Nanobody mutations against LolA

The target is the bacterial outer membrane lipoprotein carrier protein LolA.

Target sequence: MFRRRLLHHGPSHFRQRGDVLRFRLPRGIARRGRFGLLGLILLLPLLTAWADSWEGLRAAAQGITSLEARFVQKKTLPMLARPFLSEGRFSYQAPDRLRWEYDRPVRSVLIVNGRDIKRYRKERDGWREDTGAALSVMQTVMEEILHWQQGRFDANPHFEATLETGSEPKVTLTPKDPAWRKMLRRIELTLSRRQAGVMQSVRVVEDERSFTLLEFGQVAVNRPLPAARFRDVE

Starting nanobody, numbered sequentially: EVQLVESGGGLVQPGRSLTLSCAASGFTGSDDPDGWYRQAPGKQRELVAAIQQDSTNYADSVKGRFTISRDNAKNSIYLQMNSLRPEDTALYYCARLRMELFLFYIVWGQGTQVTVSS

A model of the two together, with the target as the first chain:
């Protein structure tokens, strides 16, 4: 009997701050003194809240045509005496191409190209392509990652989403189906303050003692990516 | 994919010892966590022991009596059970934790019965 653990539970609350203040700089009315005054005094603190609304997140994601990152994954479970660590790389080409690969402890590559998904695992004698039921589960997970990368959180048919704004903007996803909530309590996505539209970390919480933390680093956006990145296993 | 086959179960008297073995076949991840679970009739399946690399983890009820080990060359996992008690009676399952992306699941064996009675 195989058991997959996608468990979720957690409070859902909605926080809205993004509509309070918006400013537009008029075109064609600018004077030298006015530019300095407007730019320095009133606009900067109020406009730094790009992650204060669902629309702001979606707009930031639309500015990303490609993305590359490294990640470290840390899995904590009662079965494990200490967390299980993995390292890998993530590549994205808008609108629908992903490469998710693990470098350690065992090499594997997942390639999404539109609706085509392929998974490879490194074995002693070379690469083996996965097929069947395992691939179906990965397809569902990759569809969710695509939604996140596109800034689409609040219209998800499977999750209720809340946005916490401020110094560490965070999206919390709670499964809508009560049966799924017994197996996956919540997903928490911390958004980068330094790179608009970039996820800093993802925390998948099955229960109080079972969770996975993904941390992304070395993020490069909008650099040209070769087509082979989304075709070739190596 | 990975298949797990347990052996070594049986009927034993209280206070005796028994060694369970689990042979794994299919592709190998040498760092995959492995463990032993047990399920008594009418109860939920529970973790008995787990091993990942050199780290081990035991249920409180078996600490000091049971020892898990792994032989990576033989792709095998063992459970040495000493000082067996009637409450250790259960169906014992070998388990391997598989991790895919940020998901995980457990591959189970078919189980081997251990019965401790006078």

Every structure and binding outcome here comes from computation, not from experiment.

Problem: What does R98Y, in the nanobody's CDR3, do to the starting design?

Solution: Predicted binding is essentially unchanged. Arg98 sits near the target's Arg121, which is also positive, whereas tyrosine rests against it in a shifted pose. Removing the apparent repulsion brings no net benefit, so the starting design remains the incumbent.

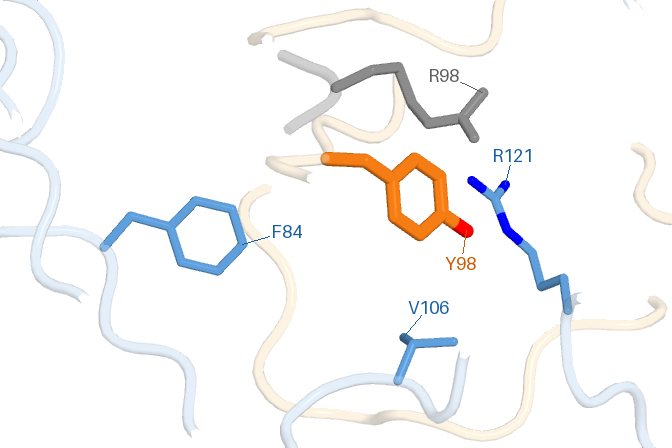
R98Y, with the old side chain in gray, the new one in orange, and target Phe84, Val106 and Arg121 in blue. In every panel, a dashed line is a polar contact in that particular model; the text counts only contacts that most of the models share.

Problem: How does A50L, a larger side chain in CDR2, compare?

Solution: It is computed to be neutral and is not kept. Alanine touches target Met79, and leucine also reaches Leu80. The nanobody moves, gaining hydrogen bonds to target Arg82 and Pro83 but losing contacts with Leu77, Ala81 and Phe84, and these changes may cancel.

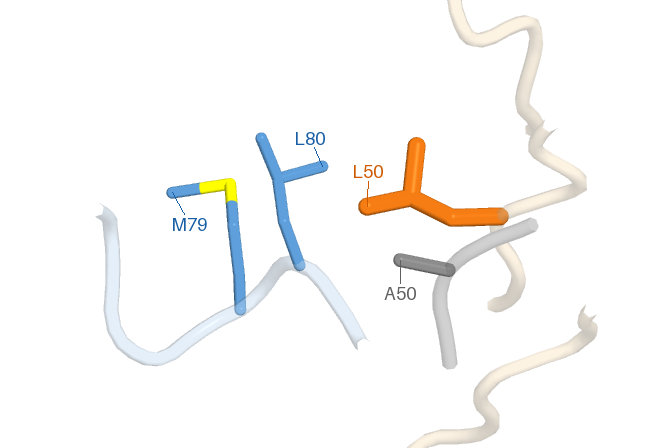
A50L beside target Met79 and Leu80.

Problem: What follows from Q52F, which puts an aromatic ring in CDR2?

Solution: The result is a predicted gain. Glutamine lies against target Phe84, while phenylalanine meets both Phe84 and Leu80, plausibly covering this hydrophobic patch better. The binder's Leu103 also gains a backbone hydrogen bond to target Lys75. This mutant becomes the incumbent.

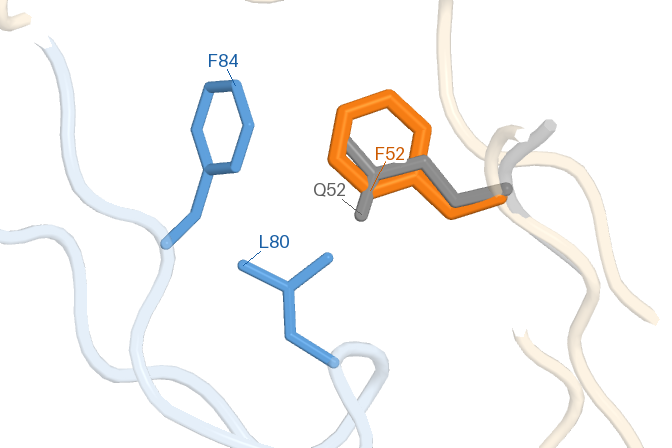
Q52F with target Leu80 and Phe84, the old binder overlaid on the new pose.

Problem: How does N57S, which shortens a polar CDR2 side chain, fare?

Solution: It brings a large predicted loss. Asn57 hydrogen-bonds to the backbone of target Pro78 and leans on Ala81, whereas serine makes no lasting contact. Serine is probably too short to reach this loop, and Asn57 stays.

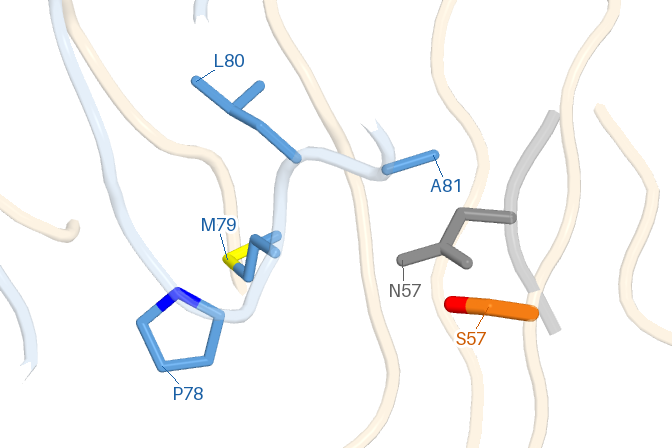
N57S beside target Pro78, Met79, Leu80 and Ala81.

Problem: F104S trades a CDR3 ring for a small polar group. What is the effect?

Solution: The mutation is computed to be strongly favorable. Phe104 lies against target Leu77, Glu206 and Ser210; serine retains Leu77 and hydrogen-bonds to Lys75. A hydroxyl likely suits these partly charged surroundings better than a bulky ring. Other binder residues also gain contacts with target Pro78, Met79 and Leu80. The incumbent is now Q52F+F104S.

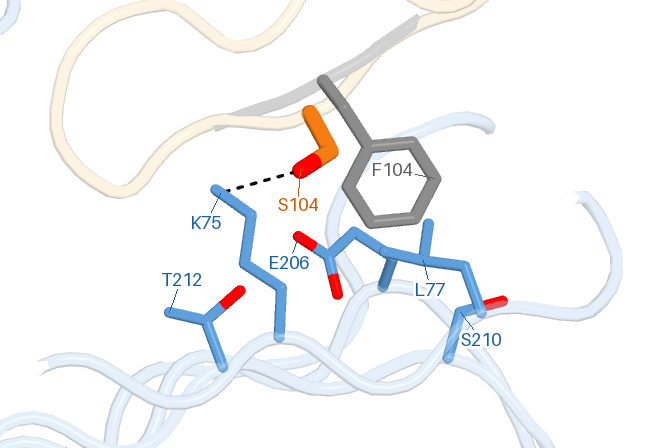
F104S among target Lys75, Leu77, Glu206, Ser210 and Thr212.

Problem: What happens when L101V shortens a hydrophobic CDR3 residue?

Solution: A predicted loss follows. Leu101 nestles among target Trp100, Leu110, Met138 and Val141, with a backbone hydrogen bond to Tyr102. Valine touches Tyr102 and Met142 but gives up Leu110, Val141 and that bond, suggesting a poorer fit to the pocket. Leucine is retained.

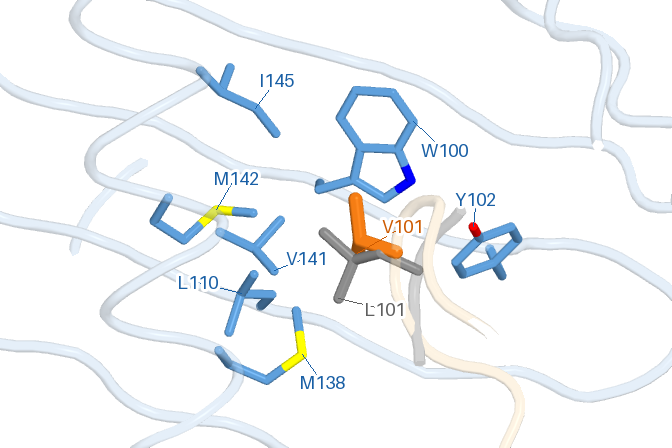
L101V with target residues including Trp100, Tyr102, Leu110, Met138 and Val141.

Problem: Does the conservative CDR3 mutation M99L make a difference?

Solution: It is computed to be unfavorable, so Met99 stays. Both side chains contact target Lys75 and Phe84, which leaves the result locally unexplained. The binder's Leu47 and Ile106 do lose touch with target Pro78 and Met79, which may outweigh a new salt bridge from binder Glu100 to target Arg121.

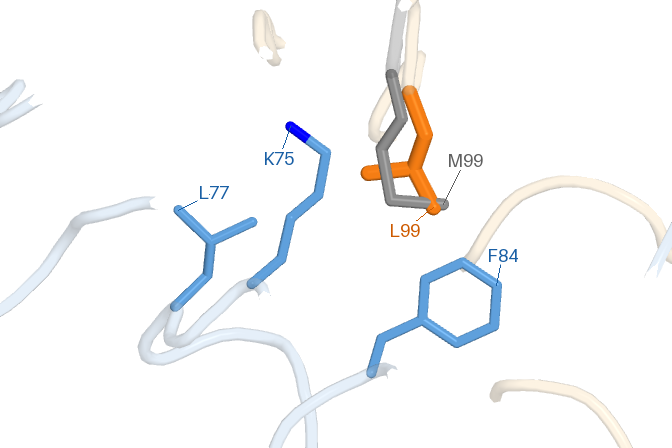
M99L with target Lys75, Leu77 and Phe84.

Problem: What does F52Y do by adding a hydroxyl to the CDR2 ring?

Solution: This mutant shows a predicted loss and is set aside. Tyrosine keeps target Phe84 but, like the original glutamine, misses Leu80. Reaching both residues therefore seems to be phenylalanine's advantage.

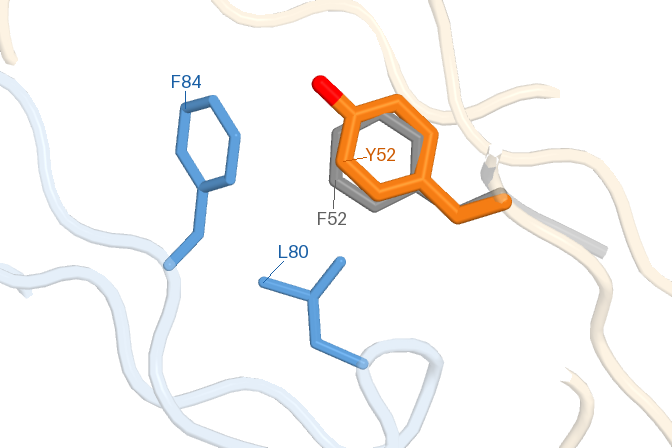
F52Y beside target Leu80 and Phe84.

Problem: How does N57I, a hydrophobic replacement in CDR2, compare with the incumbent?

Solution: The two are predicted to be about level, and Asn57 remains. Isoleucine cannot make the hydrogen bond to target Pro78, but it lies along Met79, Leu80 and Ala81. Taken with N57S, this suggests that touching the loop matters more than that particular bond.

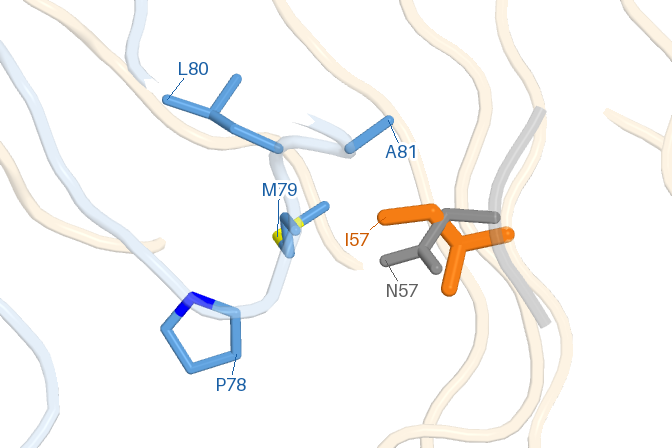
N57I with target Pro78, Met79, Leu80 and Ala81.

Problem: G35F places a ring where CDR1 has no side chain. What results?

Solution: The predicted loss is large, and glycine is kept. Gly35 only grazes target Met79, while phenylalanine presses on Met79 and Leu80. The pose changes, and the binder's Leu47, Ala50 and Phe52 all lose contacts with that loop, so the ring appears to crowd out its neighbors.

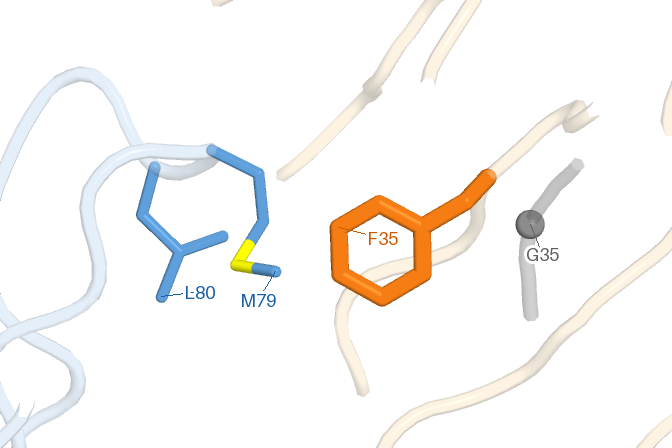
G35F beside target Met79 and Leu80.

Problem: What does the charge reversal D34K in CDR1 do?

Solution: It makes no appreciable computed difference. Either side chain merely brushes target Met79, so charge here probably matters little. Binder Glu100 gains a salt bridge to target Arg121, but the incumbent stands.

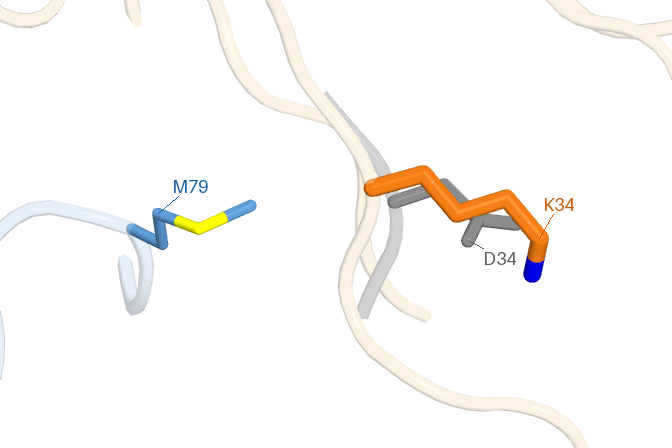
D34K near target Met79.

Problem: What about S30E, which adds a negative charge to CDR1?

Solution: The prediction is a tie. Neither serine nor glutamate stays in contact with the target, which likely explains the indifference. The mutation is not carried forward.

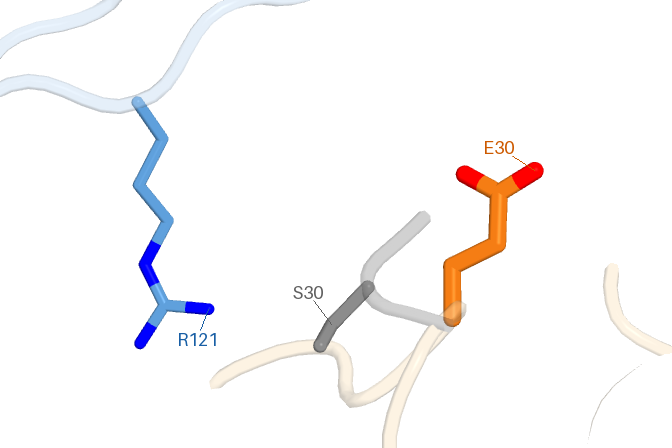
S30E with target Arg121.

Problem: How does L97H, a polar ring in CDR3, fare?

Solution: It gives a predicted gain. Leu97 contacts target Leu77, Met79 and Leu80; histidine keeps only Leu77 of these but hydrogen-bonds to Glu206. The binder's Ser104 also switches its hydrogen bond from target Lys75 to Glu206, and binder Asn57 now bonds to the backbone of target Met79. Giving the acidic Glu206 polar partners may account for the benefit. L97H joins the incumbent.

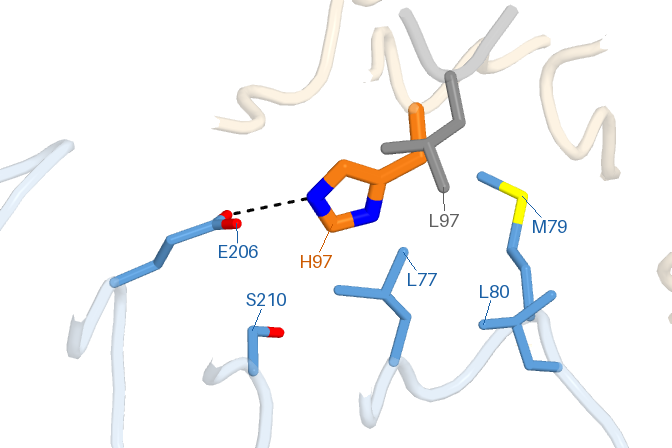
L97H among target Leu77, Met79, Leu80, Glu206 and Ser210.

Problem: What happens when L103R brings a positive charge into CDR3?

Solution: It is computed to be strongly unfavorable and is rejected. Leu103 sits against target Val141 and Val204 and makes a backbone hydrogen bond to Lys75, whereas arginine only skims Met1 and Val137. The nanobody shifts, and its His97 and Glu100 lose their links to target Glu206 and Arg119. A long, charged side chain probably cannot settle into this nonpolar site.

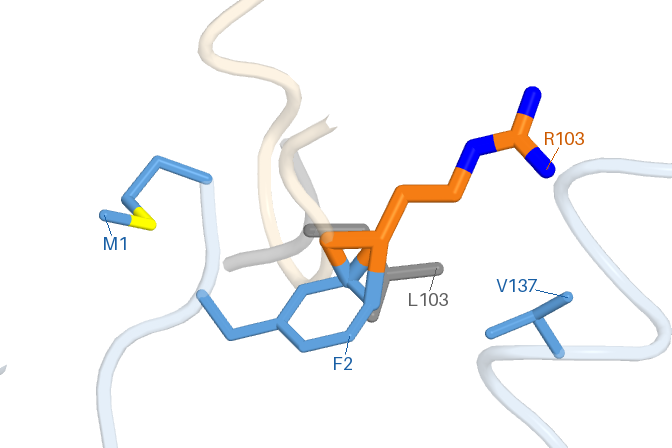
L103R with target Met1, Phe2 and Val137, the old binder overlaid on the new pose.

The best design overall is Q52F+L97H+F104S, a large predicted gain over the start, with a confidently modelled interface.

Its sequence: EVQLVESGGGLVQPGRSLTLSCAASGFTGSDDPDGWYRQAPGKQRELVAAIFQDSTNYADSVKGRFTISRDNAKNSIYLQMNSLRPEDTALYYCARHRMELFLSYIVWGQGTQVTVSS

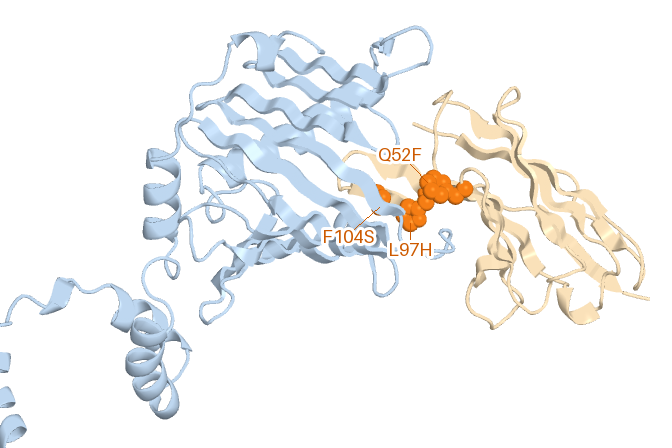
The whole final complex, with the target pale blue, the binder pale orange and side chains that differ from the start as orange spheres.

The predictions favor a binder whose CDR3 places Leu101, Phe102 and Leu103 in the hydrophobic pocket lined by LolA's Trp100, Val141 and Val204, with backbone hydrogen bonds to its Lys75 and Tyr102. Nearby, they prefer methionine at binder position 99 and the polar His97 and Ser104 facing target Glu206, while binder Glu100 pairs with target Arg119. Along the target stretch from Pro78 to Phe84, they favor phenylalanine at binder position 52 and a side chain at 57 that reaches the loop, whether asparagine or isoleucine.

On the binder, they disfavor above all arginine at 103, serine at 57 and a bulky ring at 35 or 104, and less severely valine at 101, leucine at 99 and tyrosine at 52. The mutations tried at 30, 34, 50 and 98 leave predicted binding much as it is.